Side-chain substitutions in a minibinder against a bacterial GIY-YIG protein

The target is a bacterial protein containing a GIY-YIG domain. Its binding site is formed mainly by helices, with some adjoining loops, and presents aromatic and aliphatic side chains interspersed with charged ones, notably arginines. All structures and binding effects described here are predicted by computation, and none has been measured in a laboratory.

The target sequence is: MAIARKLPIAYYVYTITVDGVVRYIGKGKGLRLYSHMKEVRSRLNRDYRLQNIGSRLQQNLTKAVLSGAKVIERVLVDNLTETAAYKLEYDKLREYVFAGKRDQLWNVMPASIQTPPELQAFTERLQRNLNSRDRWIRYFSERTLAALIGGQQ

The starting binder, with 63 residues and three helices, is: MLSFLDDFDPERFFEEANEFLESNGRKRKSIEELDEFVREEYGDMTFVQLMILIEIEREKRKQ

The two are predicted to dock like this:
């Protein structure tokens, strides 16, 4: 049954540019790349004062719209499997982060855990989750913590 | 024994997480569903961004 189906290749990696500057890199299928601006326009049609609600991307896109900036959604690479799109998105975001340009992007970026207090707070959250009643949460937190610390040493 | 053959691999992390879910009788999560899980559990962060965070911290430890 499932074996007879090809893996979907309907995924893509896309950007959102604002006045020619890349501000967001994402992955998706179908109309995903347009969903962010659709949400912004829908929210503003209901109440103009909703500009400070939502994710970092939503708030910045809202400000861009209100300022008259030119917002363009563009597919960079299409015809990808989900995993290929994931890898390409990862590689593209990684390029910005390691080039010191993470502040250019409006992606929900990890607060670069650049300081010991930020890393400690994140690690403490992982450690609390090791006591979760949910086996999946315990597993995920354990794997994340192990990967973060470098495994066995 | 510690080995650099245990280097971090985001694709393996993703696949092993889903193998765990299946072995525990739960449905696999798409990458989008993992994004939602990470955001809900660890704050304003996606799964991809978590993988990047891990890589950043591992790179710091190599110095």
């Amino acid at each position: 049954m499932a074996i007879a189906r090809k893996l979907p290749i309907a995924y893509y990696v896309y950007t959102i540019t604002v006045d020619g500057v890349v501000r967001y890199i994402g992955k998706g299928k179908g109309l995903r790349l347009y969903s962010h601006m659709k949400e912004v326009r829908s929210r503003l049609n209901r109440d103009y004062r909703l500009q400070n609600i939502g994710s970092r991307l939503q708030q910045n896109l809202t400000k861009a719209v209100l300022s008259g900036a030119k917002v363009i959604e563009r597919v960079l690479v299409d015809n990808l499997t989900e995993t290929a799109a994931y890898k390409l998105e990862y590689d593209k975001l990684r390029e910005y982060v390691f080039a010191g340009k993470r502040d250019q992007l409006w992606n929900v970026m990890p607060a670069s855990i650049q300081t010991p207090p930020e890393l400690q707070a994140f690690t403490e959250r992982l450690q609390r989750n090791l006591n979760s009643r949910d086996r999946w949460i315990r597993y995920f937190s354990e794997r994340t913590l192990a990967a973060l610390i470098g495994g066995q040493q | 024994m510690l080995s650099f053959l245990d280097d971090f691999d985001p694709e393996r992390f993703f696949e092993e997480a889903n193998e765990f879910l299946e072995s525990n009788g739960r449905k696999r999560k798409s990458i989008e569903e993992l994004d939602e899980f990470v955001r809900e559990e660890y704050g304003d962060m996606t799964f991809v961004q978590l993988m990047i965070l891990i890589e950043i911290e591992r790179e710091k430890r190599k110095q």

Each variant is made from the current lead, meaning the best design so far, and is compared with it. Substituted residues always belong to the binder.

The first variant has tryptophan in place of Asn24, glutamate in place of Tyr42, and tyrosine in place of both Met45 and Val48; it ranks far lower. No reliable binding arrangement emerges. Tyr42, in the second helix, originally rests against target Phe122, Leu126 and Phe140, so a charge there may be costly, although the four effects cannot be separated.

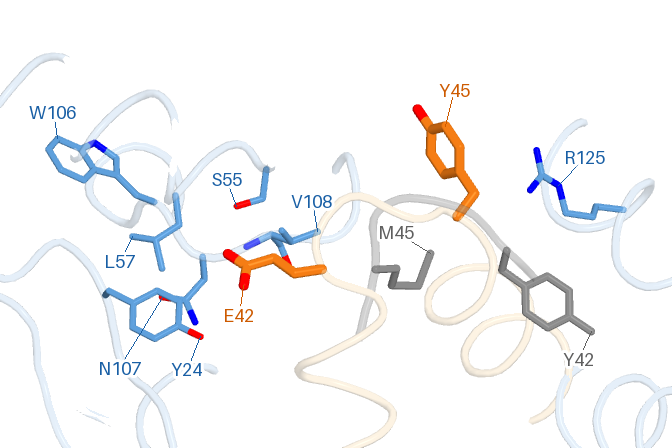
Glutamate in place of Tyr42 and tyrosine in place of Met45, overlaid on the earlier pose near target Trp106, Val108 and Arg125, with old side chains gray, new ones orange and target residues blue. Each close-up shows one of several predicted models, with close polar atoms joined by dashes; the text counts only contacts that most of the models share.

Phenylalanine in place of Leu2, tyrosine in place of Arg26, alanine in place of Asp35 and glutamate in place of Ile56 are together strongly disfavored. The binder cannot be placed with confidence. Plausible causes include removing the charges that pair Arg26 with target Asp134 and Asp35 with target Lys27, and putting an acid where Ile56 meets target Val97 and Phe98.

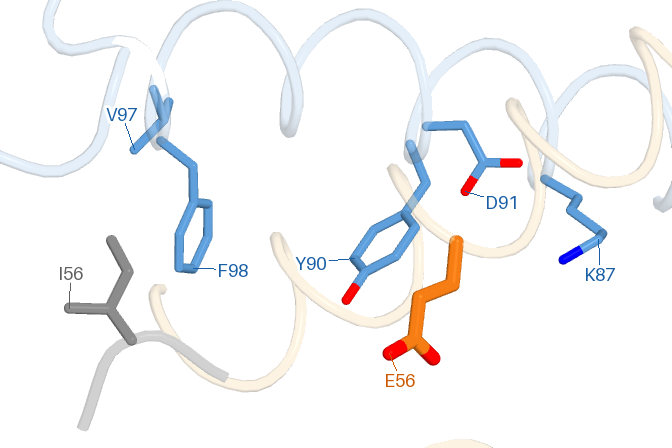
Glutamate in place of Ile56, overlaid on the earlier pose near target Tyr90, Val97 and Phe98.

Aspartate in place of Glu16 is predicted to be tolerated, ranking about level with the current lead, which is retained. The shorter acid in the first helix keeps both the salt bridge to target Arg143 and the backbone hydrogen bond with target Tyr139.

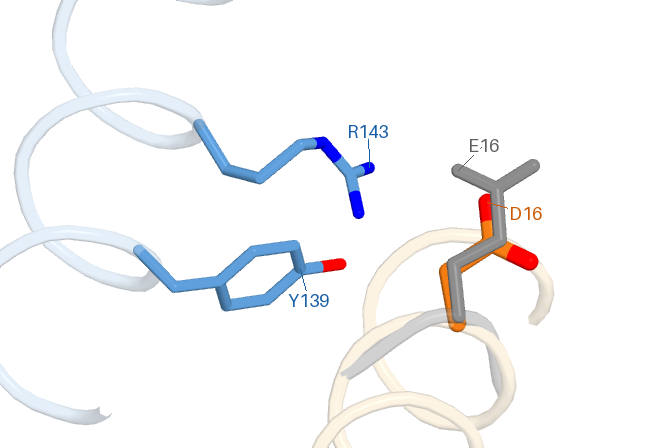
Aspartate in place of Glu16, with target Tyr139 and Arg143.

Proline in place of Phe13, with phenylalanine in place of Ile31, is expected to hurt severely. The modelled complex becomes uncertain. Phe13 normally covers target Phe140, Arg143 and Thr144, and proline removes its aromatic ring and may distort the first helix. The larger residue at position 31 might also crowd target Glu82 and Tyr86.

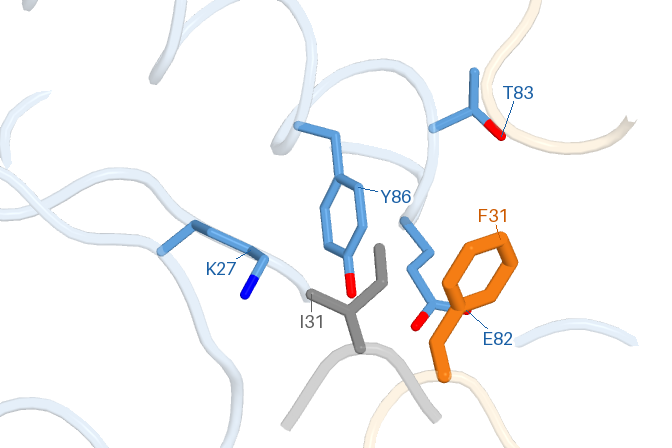
Phenylalanine in place of Ile31, with target Lys27, Glu82 and Tyr86.

Serine in place of Phe20 is predicted to be highly damaging. This first-helix ring lies against target Arg135, Trp136 and Tyr139, a broad surface that a small polar residue presumably cannot cover. The single substitution leaves the binder without a dependable pose.

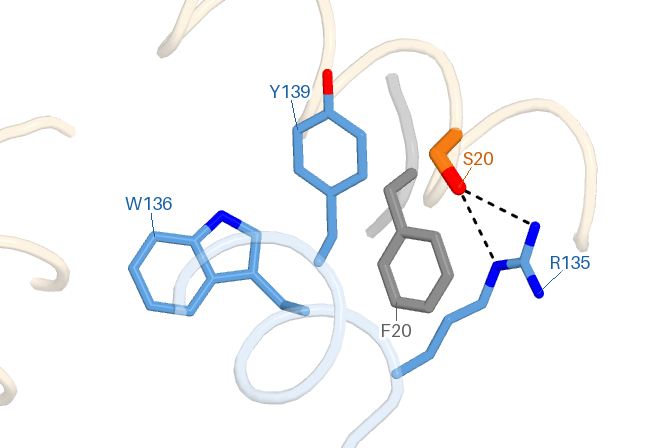
Serine in place of Phe20, with target Arg135, Trp136 and Tyr139.

With lysine in place of Leu21, the design ranks far lower. Its position on the target is unresolved. Leu21 is among the binder side chains surrounding target Trp136, and a charged residue probably suits this largely hydrophobic enclosure poorly.

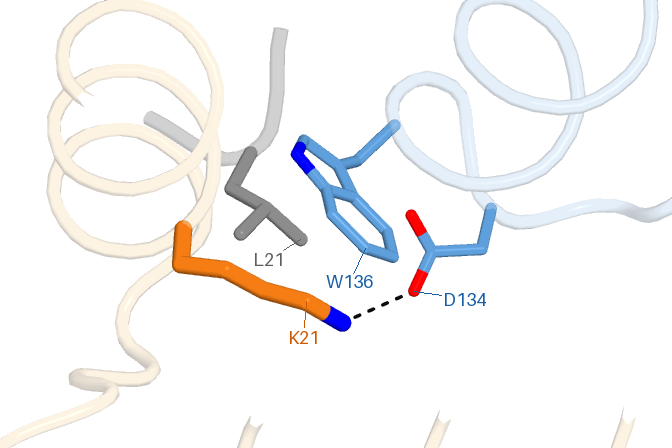
Lysine in place of Leu21, with target Asp134 and Trp136.

A variant with isoleucine in place of Leu2, tyrosine in place of Glu55, lysine in place of Glu57 and proline in place of Glu59 is heavily disfavored. It yields no trustworthy complex. In the current lead, Glu55 hydrogen-bonds to target Tyr90 and pairs with target Arg94, while Glu57 touches target Leu119 and Leu148. Losing the salt bridge, reversing a charge or disrupting the third helix with proline could each contribute.

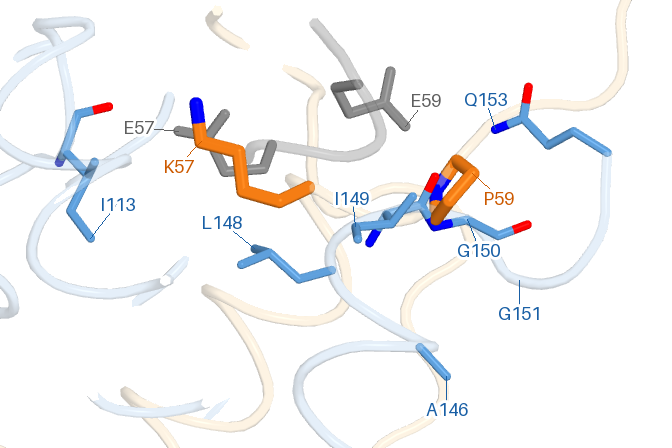
Lysine in place of Glu57 and proline in place of Glu59, overlaid on the earlier pose near target Ile113, Leu148 and Ile149.

Valine in place of Phe20 is expected to hurt greatly. As with serine, the binder has no well-defined placement. Hydrophobicity alone thus appears insufficient beside target Trp136 and Tyr139: valine lacks the reach and flat face of a ring, and is also less suited to a helix.

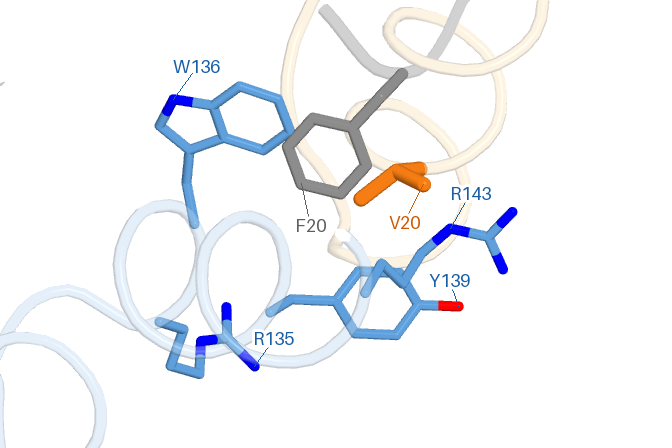
Valine in place of Phe20, with target Arg135, Trp136 and Tyr139.

Combining asparagine in place of Leu2 with alanine in place of Glu16 is predicted to be very damaging. The resulting geometry is unreliable. Leu2 has no persistent target contact, so losing the salt bridge between Glu16 and target Arg143 is the likelier cause, though it is not isolated here.

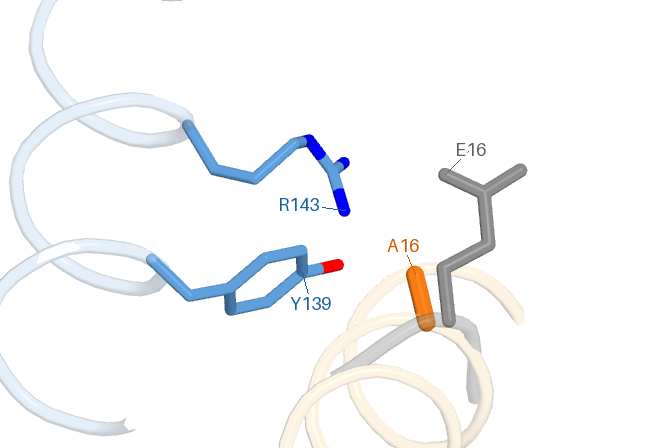
Alanine in place of Glu16, overlaid on the earlier pose near target Tyr139 and Arg143.

Serine in place of Glu15 and glutamate in place of Arg58 together rank far lower. No convincing pose is found. Glu15 only grazes target Thr83, whereas Arg58 hydrogen-bonds to the backbone of target Ala147. Glutamate cannot donate that bond and may be repelled by carbonyl oxygens near the end of the target helix.

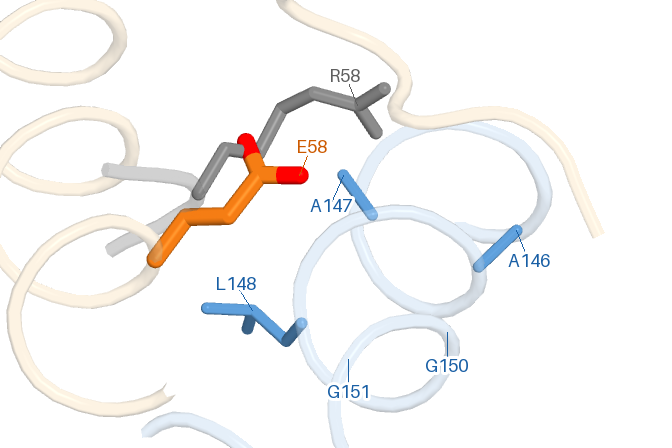
Glutamate in place of Arg58, with target Ala146, Ala147 and Leu148.

Tryptophan in place of Ala17 is strongly disfavored by the calculation. The first-helix alanine fits against target Trp136, while the new ring lies on target Tyr139 and Phe140. Binder Glu16 loses its backbone hydrogen bond, Phe20 its contact with target Arg135, and Arg26 its salt bridge, suggesting that the added bulk displaces neighboring residues.

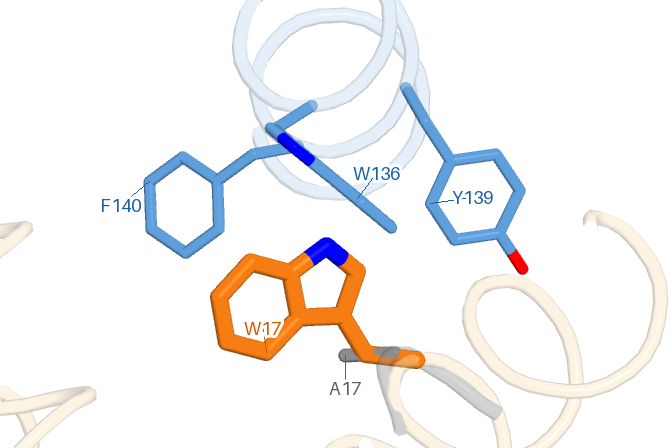
Tryptophan in place of Ala17, with target Trp136, Tyr139 and Phe140.

Aspartate in place of Asn24, with glutamate in place of Gln49, is predicted to be advantageous, and this variant becomes the current lead. At position 24 in the first helix, a hydrogen bond to target Arg135 gives way to a salt bridge and packing. Position 49, in the third helix, shifts its contact from target Met109 to Asn107. The new charge pair is a reasonable explanation, but neither substitution is tested alone.

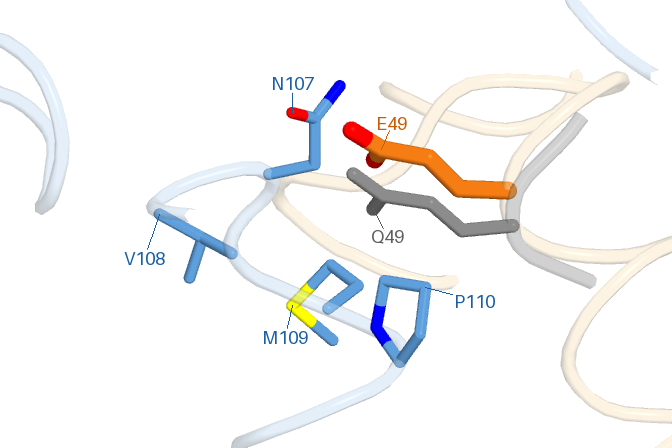
Glutamate in place of Gln49, with target Asn107 and Met109.

With aspartate in place of Leu34 and glutamate in place of Leu53, the design ranks far lower. Position 34 leaves target Trp136 and, despite a hydrogen bond to target Tyr86, sits near the like charge of target Glu82. Position 53 gains a salt bridge to target Arg102 but loses target Phe122. The new polar interactions apparently fail to compensate for the lost hydrophobic packing.

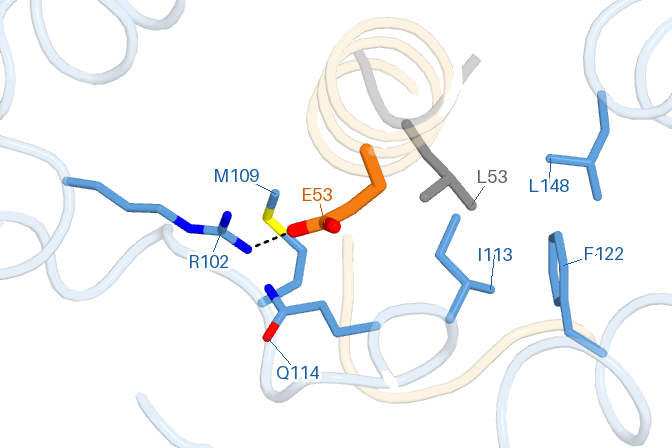
Glutamate in place of Leu53, with target Arg102, Met109, Ile113 and Phe122.

Tyrosine in place of Phe20 and leucine in place of Asp24 are jointly predicted to be tolerated, with little change in rank, and are not carried forward. Tyrosine keeps a ring against target Trp136 and Tyr139. Leucine gives up the salt bridge but lies against target Arg135 and Trp136, so an acid at position 24 seems dispensable in this combination.

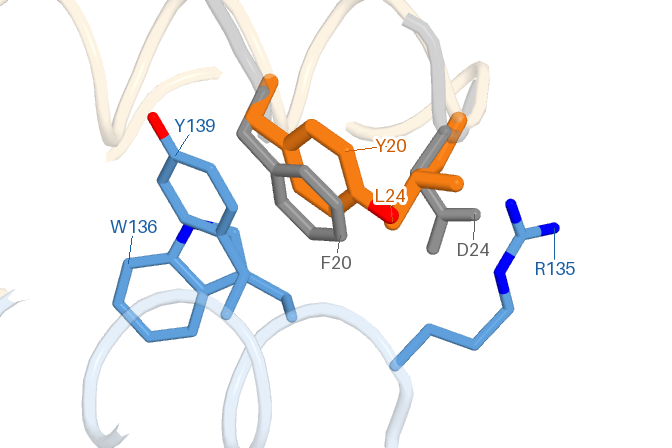
Tyrosine in place of Phe20 and leucine in place of Asp24, with target Arg135, Trp136 and Tyr139.

Valine in place of Ile52 ranks higher and joins the current lead. This third-helix position keeps target Tyr90 and Leu93 as neighbors and exchanges target Arg94 for Met109, while binder Arg61 gains a hydrogen bond to the backbone of target Ala147. The smaller side chain may allow the helix to settle more comfortably.

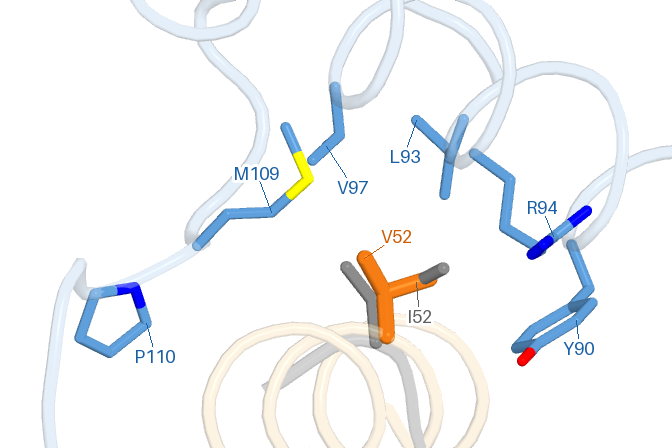
Valine in place of Ile52, with target Tyr90, Leu93, Arg94 and Met109.

Leucine in place of Ile31 is disfavored by the calculation. Both isomers touch target Lys27, Glu82 and Tyr86 from the second helix, so the local contacts do not explain the result. Elsewhere, binder Phe14 loses contact with target Tyr86 and binder Glu41 loses a hydrogen bond to target Asn129.

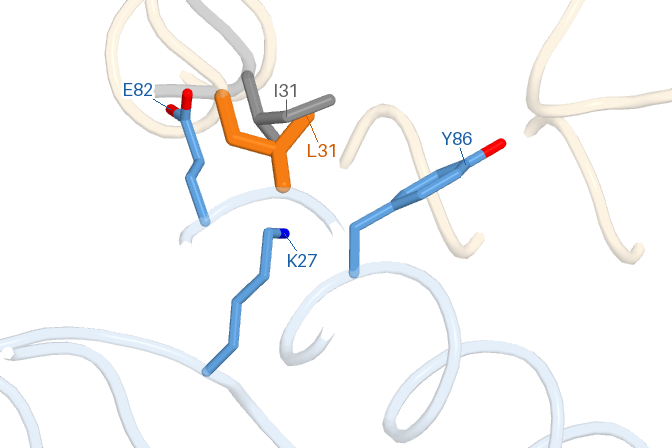
Leucine in place of Ile31, with target Lys27, Glu82 and Tyr86.

Glutamate in place of both Phe13 and Lys29, methionine in place of Ala17 and glutamine in place of Glu55 are together expected to hurt severely. The binding mode becomes indeterminate. The variant removes a ring from target Phe140, alters two neighbors of target Trp136 and neutralizes the partner of target Arg94, any of which could matter.

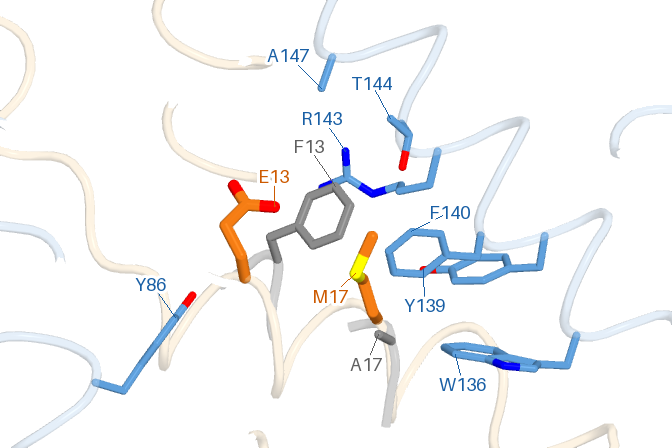
Methionine in place of Ala17 and glutamate in place of Phe13, overlaid on the earlier pose near target Trp136, Phe140 and Arg143.

A variant with serine in place of Leu5, aspartate in place of Glu16, alanine in place of Val48 and phenylalanine in place of Ile56 is favored, and all four substitutions enter the current lead. Ser5 has no lasting target contact, Asp16 preserves the earlier interactions, and Ala48 still meets target Tyr86, Glu89 and Tyr90. Where Ile56 touches only target Val97 in the preceding lead, Phe56 also reaches target Phe98 and Arg102. That wider coverage may underlie the gain, although the combination cannot establish it.

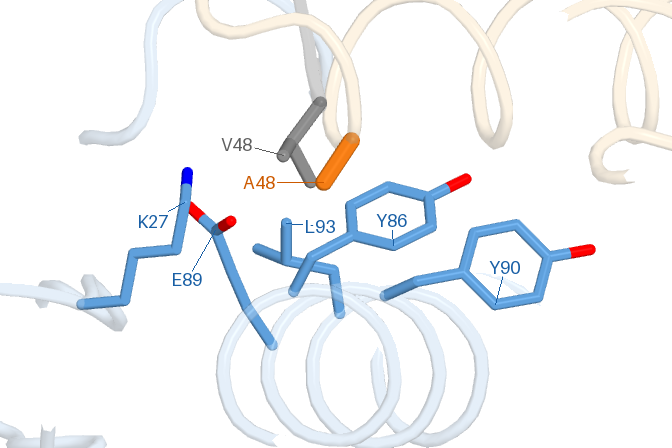
Alanine in place of Val48, with target Tyr86, Glu89 and Tyr90.

Lysine in place of Phe56 is predicted to be highly damaging. Steady contact with target Val97, Phe98 and Arg102 disappears, and the binder shifts, with its Ile31 leaving target Glu82 and Tyr86. A positive charge probably suits neither the nonpolar patch nor the adjacent arginine.

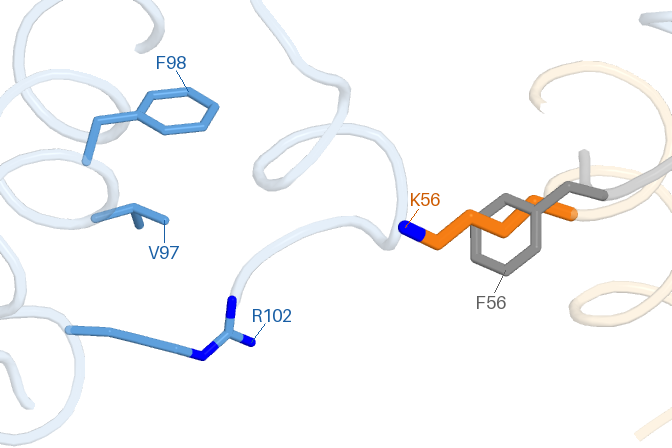
Lysine in place of Phe56, with target Val97, Phe98 and Arg102.

The best design overall therefore carries Ser5, Asp16, Asp24, Ala48, Glu49, Val52 and Phe56. It ranks far higher than the starting binder, and its interface is predicted with confidence.

Its sequence is: MLSFSDDFDPERFFEDANEFLESDGRKRKSIEELDEFVREEYGDMTFAELMVLIEFEREKRKQ

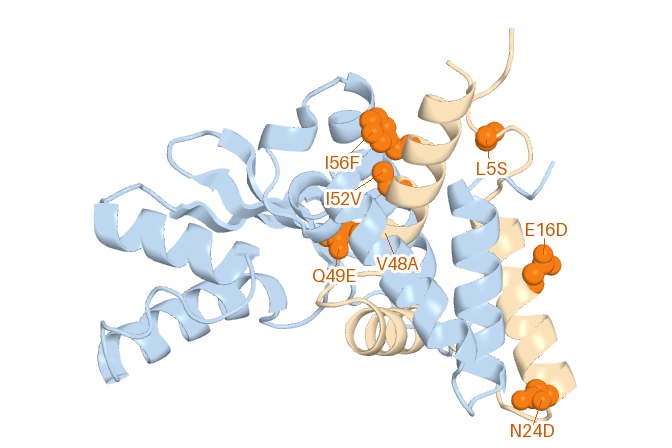
The whole final complex, with the target pale blue, the binder pale orange and side chains that differ from the start as orange spheres.

The predictions favor a binder that surrounds target Trp136 and Phe140 with closely fitted hydrophobic side chains. Single substitutions support an aromatic ring at binder position 20, a small residue at 17 and a nonpolar one at 21, with isoleucine preferred over leucine at 31, beside target Tyr86. Binder Phe13, Leu34, Tyr42 and Leu53 extend the hydrophobic surface, though they are tested only in combination. Along the third helix, the calculation favors compact valine at 52 and a large hydrophobic residue such as phenylalanine at 56.

Around this core, the favored design places acids at binder positions 16, 24 and 55 opposite target arginines, with some latitude at 16 and 24, and directs Arg58 toward the target backbone. The changes predicted to be worth avoiding are charges at the hydrophobic positions, added bulk at 17, loss of the ring at 20 and, less certainly, new prolines within the helices.